Student: How can a small helical binder cover a surface where exposed leucines, isoleucines and valines lie among lysines, acidic residues and backbone groups that would otherwise bond to water? That is the problem posed by our target, large ribosomal subunit protein bL12 from Oscillatoriales.

The target sequence is: MSVKTDEILEQIKSITMLEATELVKQIEDCFQVSADRIIVVKPYEKFDNNDKDDHEAKTIFDIVLEEFPANKKISFIKEIRSLNIFGSLQETKKVVDNLPQIIKSNVNIQEAEQIKQKLEELGATVSLK

The starting binder, 63 residues long, is: SDEEAAAEEEAYLNKMIYTDGAIHSVEDKMKVAGGEDLEDLKFLRRILLTTLDTMFALWDAAN

This is the structural model for those sequences.
Amino acid sequence: MSVKTDEILEQIKSITMLEATELVKQIEDCFQVSADRIIVVKPYEKFDNNDKDDHEAKTIFDIVLEEFPANKKISFIKEIRSLNIFGSLQETKKVVDNLPQIIKSNVNIQEAEQIKQKLEELGATVSLK
Amino acid sequence: SDEEAAAEEEAYLNKMIYTDGAIHSVEDKMKVAGGEDLEDLKFLRRILLTTLDTMFALWDAAN
């Protein structure tokens, strides 16, 4: 039911942090879904930084996140998540914990400048290489 | 203190990562589901995504 579904989703927006955590646990129990999956392989060995192609004239760029304000970590992770760069929050957290890192590669100048501007508005230091 | 604030942020982020893991588990089940089971999993995925977005919004409002 789309109307009932929309009402439930609206109610979720009004819950507390504790209720959100408990909701996820109860959903896991009710629907037999595991939230405690562990990525069993070392992510860095499976998550390669794409090789830069520095041998040609620059029409494509790698976006390097150099640093960000320490008090805005979750806001940065939110923005990086919205860009669909990494497949999970766990991967995203590992990258932002090990700066500087290439966060996206093989990007044209227009997209690279847009992403750089967004992250710099949050206070980050970003390089295009 | 700055260390306590960082620890609170880290703890909250780990709970968000837990929620994200549940979303991925649902998406994996959707790959092999059909019929009513698939529709139930789609609804569950929407619930979890809304919950994760709410957790982000709650953090922004508190910080």

Tutor: It has to match the greasy patches without stranding polar groups, and this binder meets them with two helices. All the structures and binding changes we discuss are computed predictions, not laboratory measurements.

Student: Does mutating binder Tyr18 to Trp and His24 to Trp give the target a stronger partner than the starting design?

Tutor: No, a far weaker one is predicted. In the first helix, Tyr18 lies against target Val24, Glu28 and Ala35 and hydrogen bonds to that glutamate, while His24 bonds to the backbone of target Gly87. The mutant cannot be placed reliably on the target, so there are no new contacts to interpret, and neither tryptophan can be blamed alone.

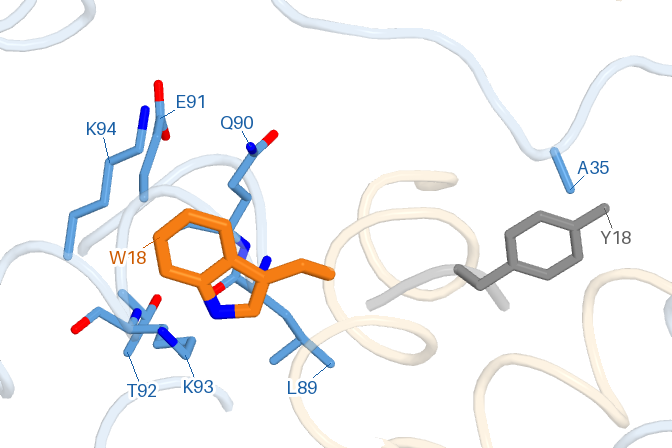
Tyr18 to Trp, overlaid on the earlier pose, with the old side chain gray, the new one orange and target residues including Ala35, Leu89 and Gln90 blue. These views use one predicted model apiece and draw its polar contacts as dashes; the description keeps to bonds found in a majority of the models.

Student: Would you label Ile17 to Phe a gain, a loss or neutral for binding?

Tutor: A predicted loss. Both side chains reach from the first helix to target Leu89, Gln90 and Lys93, so the contacts alone don't explain it. Perhaps a flat ring fits there less well than a compact, branched chain.

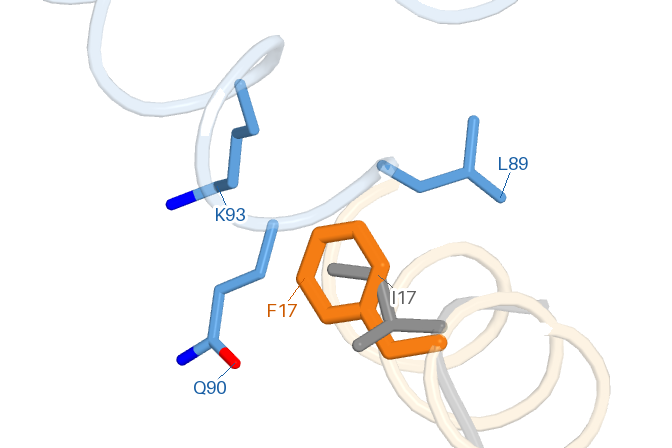
Ile17 to Phe beside target Leu89, Gln90 and Lys93.

Student: I'm tempted to drop His24 to Lys. Would I miss a better binder?

Tutor: No, it is expected to bind about the same. Lysine keeps both the hydrogen bond to the target's Gly87 backbone and the contact with its Ser88, suggesting that another polar side chain can do this job. We stay with the starting design.

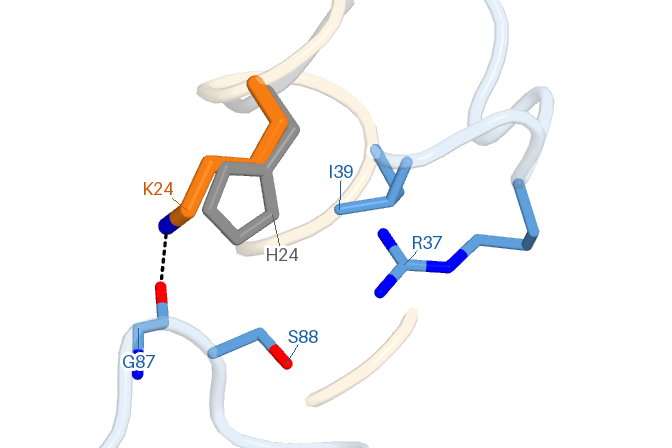
His24 to Lys with target Arg37, Ile39, Gly87 and Ser88.

Student: Which binds more tightly, the Ile47 to Leu mutant or the best design so far?

Tutor: Neither; they are modelled as equivalent. Ile47, in the second helix, touches target Ile12, whereas leucine finds no consistent partner. That contact seems dispensable here.

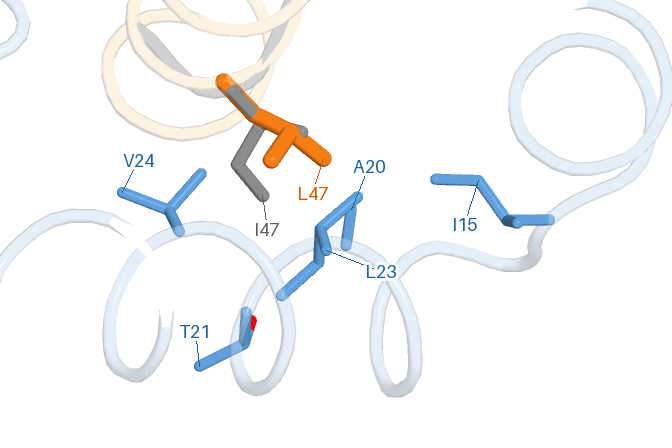
Ile47 to Leu, with the old binder overlaid on the new pose, near target Ala20, Leu23 and Val24.

Student: Does Thr54 to Asn leave affinity intact?

Tutor: Yes, predicted affinity is intact. This second-helix position still rests against target Lys13, and the amide adds hydrogen bonds to the backbone of target Ile12 and Ile15. Binder Arg46 loses its salt bridge to target Asp6, however, which may offset them.

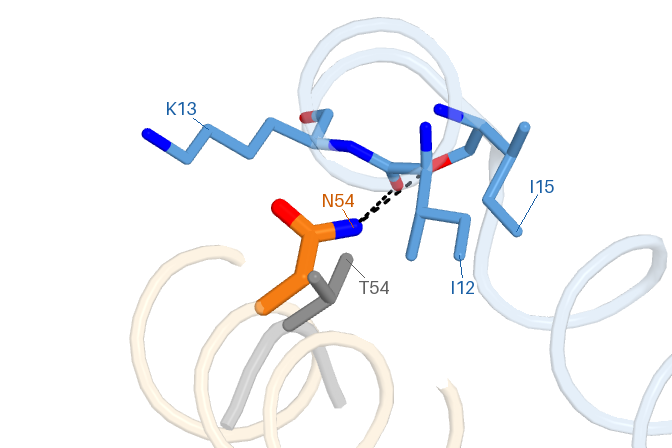
Thr54 to Asn beside target Ile12, Lys13 and Ile15.

Student: Could you check whether Tyr18 to Asn makes a stronger partner?

Tutor: The prediction is an equivalent one. Asparagine keeps contact with target Ala35 but no longer reaches target Val24 or Glu28. The tyrosine ring apparently matters less than its contacts suggest.

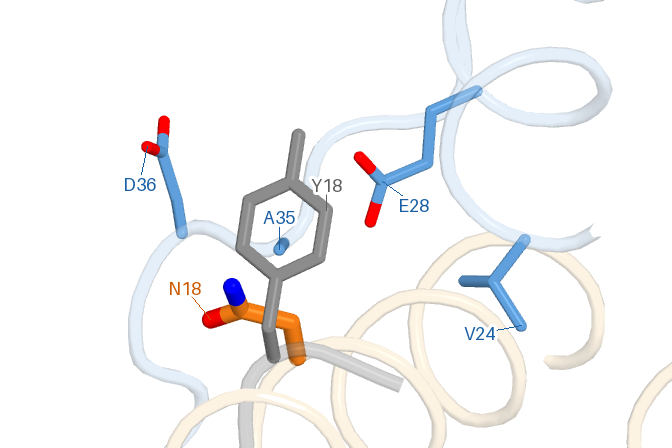
Tyr18 to Asn with target Val24, Glu28 and Ala35.

Student: Is Tyr18 to Arg with Leu44 to Lys a gain, a loss or neutral?

Tutor: Neutral, as computed. Arg18 forms a salt bridge with target Glu28. In the second helix, Leu44 touches target Ile27 and Phe31, while lysine keeps only the latter, and some packing elsewhere disappears. The new charge pair may balance the lost nonpolar contact.

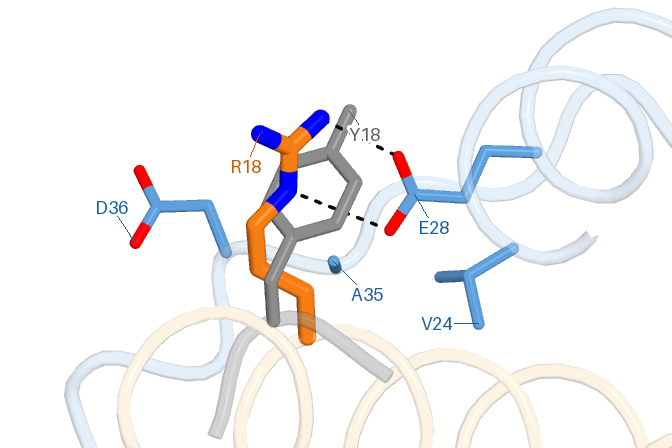
Tyr18 to Arg with target Val24, Glu28 and Ala35.

Student: If I skip Ala22 to Val, do I miss a better binder?

Tutor: Yes, keep it; it is predicted to bind better. From the first helix, alanine only grazes target Val24, Val33 and Ala35, while valine settles against them. Its extra methyl groups probably fill spare room in this nonpolar patch. Although binder Glu9 loses its hydrogen bonds to the target backbone, this becomes the best design so far.

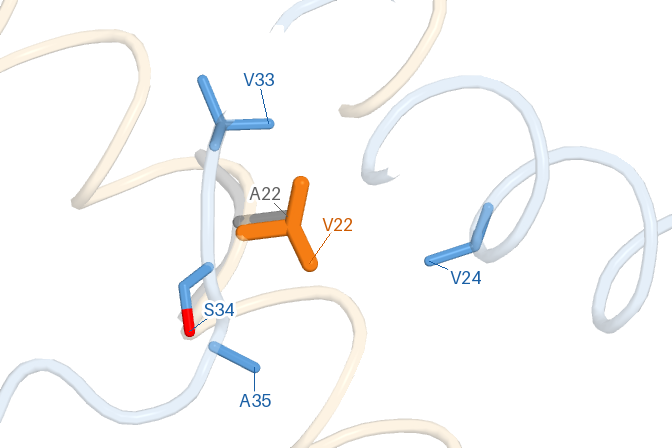
Ala22 to Val among target Val24, Val33, Ser34 and Ala35.

Student: Compare that design with a mutant adding Gly21 to Asn and Leu44 to Ala. Which binds more tightly?

Tutor: The mutant, by prediction, so both mutations carry forward. Gly21, in the first helix, hardly reaches the target, but asparagine rests on target Ala35 and hydrogen bonds to its backbone. Ala44 keeps target Phe31 and gives up target Ile27. Binder Lys29 also gains bonds to the backbone of target Phe31 and Gln32. The added bonds may help, though neither mutation can be credited separately.

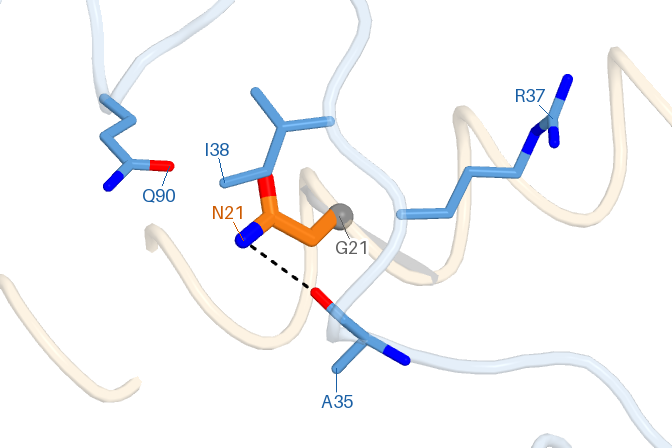
Gly21 to Asn near target Ala35, Arg37, Ile38 and Gln90.

Student: Does affinity survive Glu9 to Tyr together with Val26 to Tyr?

Tutor: No, predicted affinity drops sharply. Both first-helix positions actually gain contacts. Tyr9 adds target Lys73 and a backbone bond to its existing target partner, Ile74, while Tyr26 extends beyond target Val33 to Ile27 and Phe31. But binder Asn21 loses its hold on target Ala35, and binder Asp28 its salt bridge to target Arg37. Accommodating one or both rings may disturb the surrounding fit.

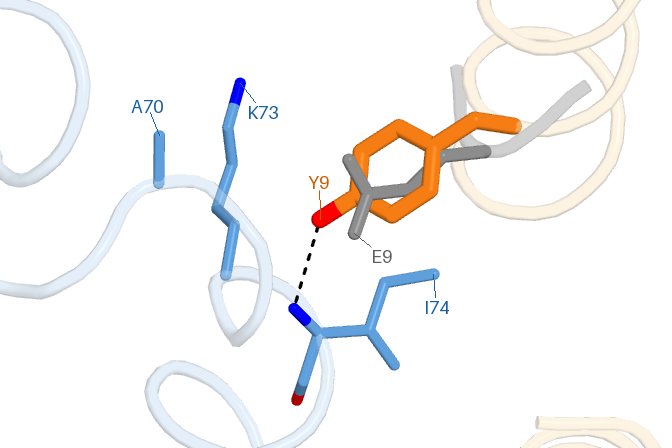
Glu9 to Tyr beside target Ala70, Lys73 and Ile74.

Student: Does Asp20 to Thr give the target a stronger partner?

Tutor: No, a weaker one is expected. Asp20, in the first helix, hydrogen bonds to the backbone of target Leu89, and threonine touches that residue without bonding. The links from binder His24 to target Gly87 and from binder Asp53 to target Arg81 also go. The carboxylate plausibly anchors this target loop by accepting a bond from a backbone NH.

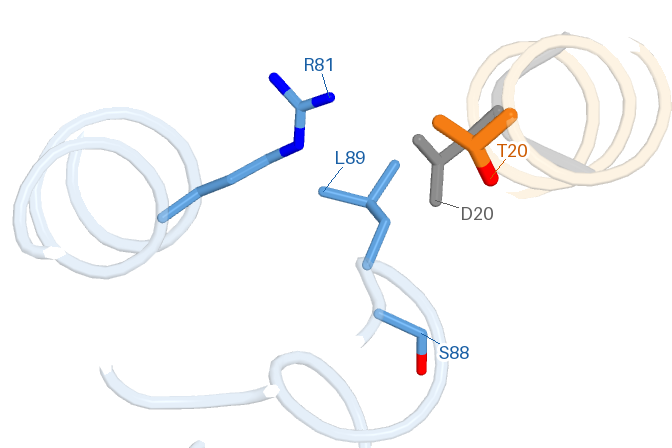
Asp20 to Thr with target Arg81, Ser88 and Leu89.

Student: How would you label Thr50 to Trp: gain, loss or neutral?

Tutor: Neutral in the predictions. Threonine touches target Ile12 from the second helix, and tryptophan also covers target Thr5 and Leu9. Binder Phe43 loses those same two partners, so the large ring seems only to take over a neighbour's work.

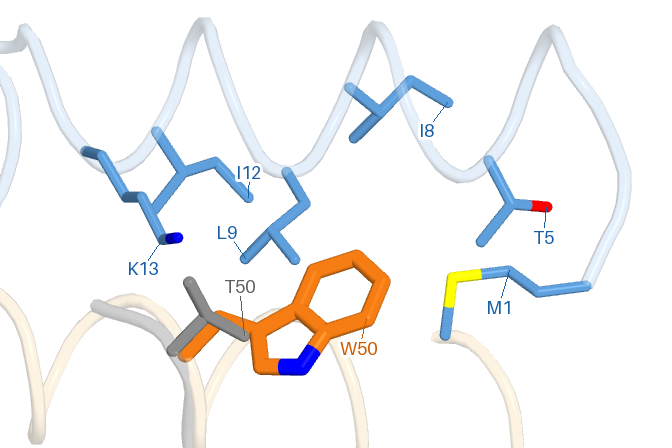
Thr50 to Trp near target Thr5, Leu9 and Ile12.

Student: Would dropping the mutant with Leu58 to Trp and Trp59 to Leu cost me a better binder?

Tutor: No, drop it; modelled binding declines steeply. Near the end of the second helix, Leu58 lies against target Thr16 and Met17, and tryptophan trades that packing for a bond to the backbone of target Ile15. Position 59 still touches target Ile74, but binder Met16 no longer does. The swap preserves composition, so where the bulk sits seems to matter.

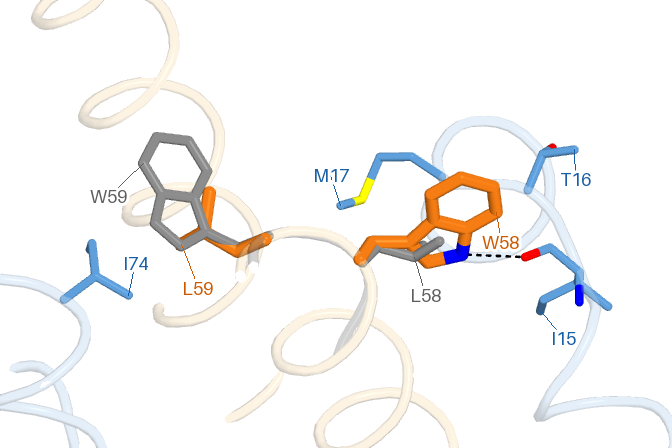
Leu58 to Trp and Trp59 to Leu with target Ile15, Thr16, Met17 and Ile74.

Student: Between Lys29 to Ala and the best design so far, which holds the target more tightly?

Tutor: Neither; their computed binding is alike. Alanine gives up the first helix's bonds to the backbone of target Phe31 and Gln32 and only brushes target Val33. Such bonds from a flexible lysine may be worth little in competition with water.

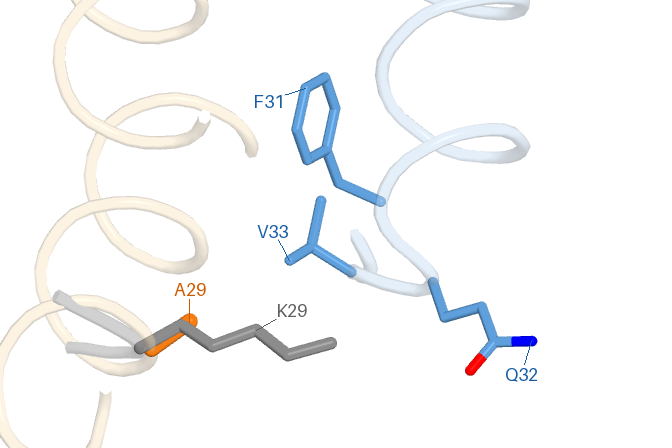
Lys29 to Ala beside target Phe31, Gln32 and Val33.

Student: Is affinity preserved with Phe43 to Leu?

Tutor: Yes, it is predicted to hold. Phenylalanine meets target Thr5 and Leu9, while leucine touches target Met1 instead. This second-helix position apparently doesn't need a ring, but the best design so far keeps it.

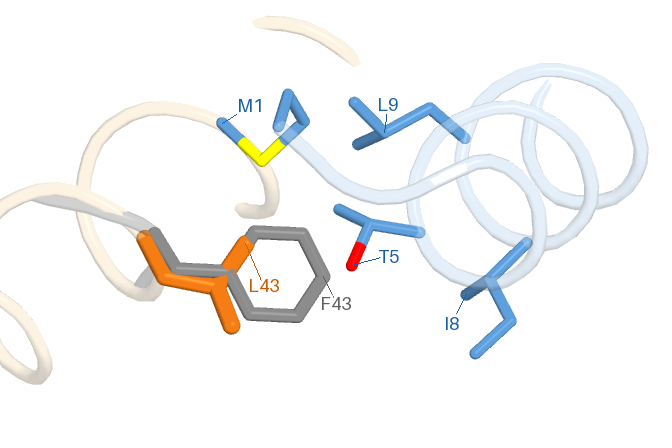
Phe43 to Leu with target Met1, Thr5, Ile8 and Leu9.

Student: Could you check whether Glu9 to Ile gives a stronger partner?

Tutor: Yes, a stronger one is predicted, and the mutation is kept. Glutamate touches only target Ile74 in the best design so far, whereas isoleucine lies against target Lys73 too. A branched hydrocarbon may suit that isoleucine and the lysine's carbon stem. Tyrosine reaches both as well, but its mutant also changes position 26, so the comparison is not clean.

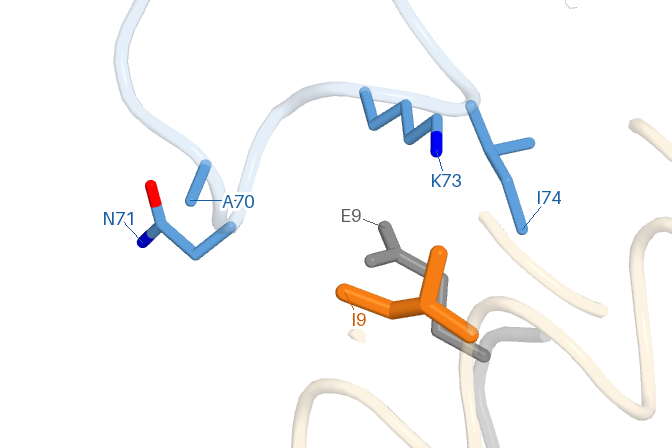
Glu9 to Ile near target Ala70, Asn71, Lys73 and Ile74.

Student: And is Ile17 to His a gain, a loss or neutral?

Tutor: A large predicted loss. Histidine keeps no stable contact where isoleucine meets target Leu89, Gln90 and Lys93, and binder Glu10 loses its salt bridge to target Lys73. Together with the phenylalanine mutant, this suggests that rings fit poorly here, especially a polar one.

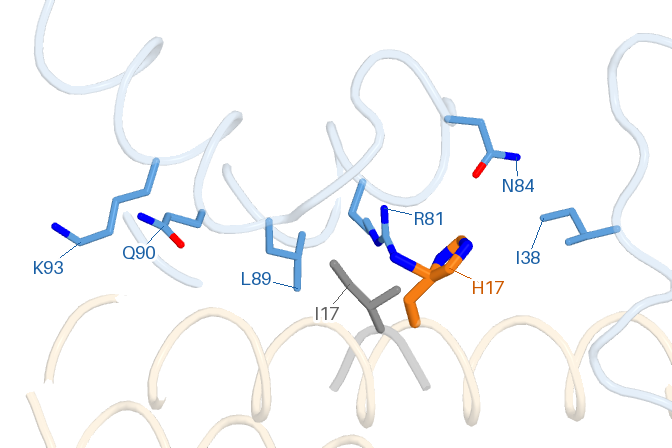
Ile17 to His with target residues including Leu89, Gln90 and Lys93.

Student: Which design ranks highest overall?

Tutor: The one combining Glu9 to Ile, Gly21 to Asn, Ala22 to Val and Leu44 to Ala. It is predicted to bind far better than the start, with a confidently modelled interface.

Its sequence is: SDEEAAAEIEAYLNKMIYTDNVIHSVEDKMKVAGGEDLEDLKFARRILLTTLDTMFALWDAAN

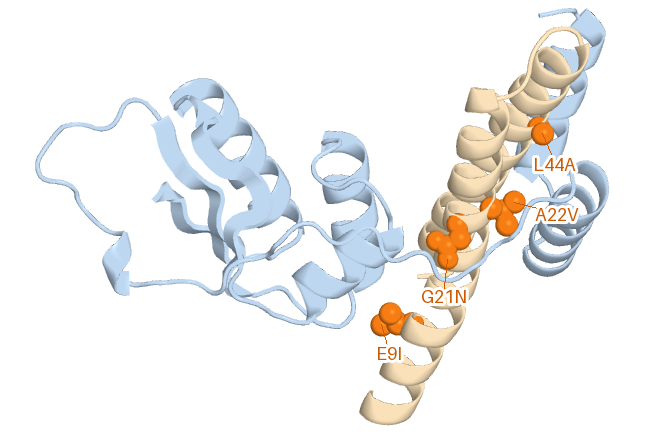
The whole final complex, with the target pale blue, the binder pale orange and side chains that differ from the start as orange spheres.

Student: So what does this target want from a binder?

Tutor: The predictions favor branched nonpolar side chains along the first helix: Ile9 against target Lys73 and Ile74, Ile17 against target Leu89, Gln90 and Lys93, and Val22 against target Val24 and Ala35. They also favor Asp20 bonding to the target's Leu89 backbone. Binder Asn21 and Ala44 are supported only as a pair, and in the final model Asn21 touches target Ala35 without the hydrogen bond. On the second helix, they favor keeping Leu58 by target Met17 and Trp59 by target Ile74.

Binder positions 18, 24, 29, 43, 47, 50 and 54 each tolerate a substitution without predicted gain. Avoid Phe or His at 17, Thr at 20, swapping 58 with 59, paired tryptophans at 18 and 24, and paired tyrosines at 9 and 26. Overall, the predictions favor modest side chains that fit closely over large rings that reach further.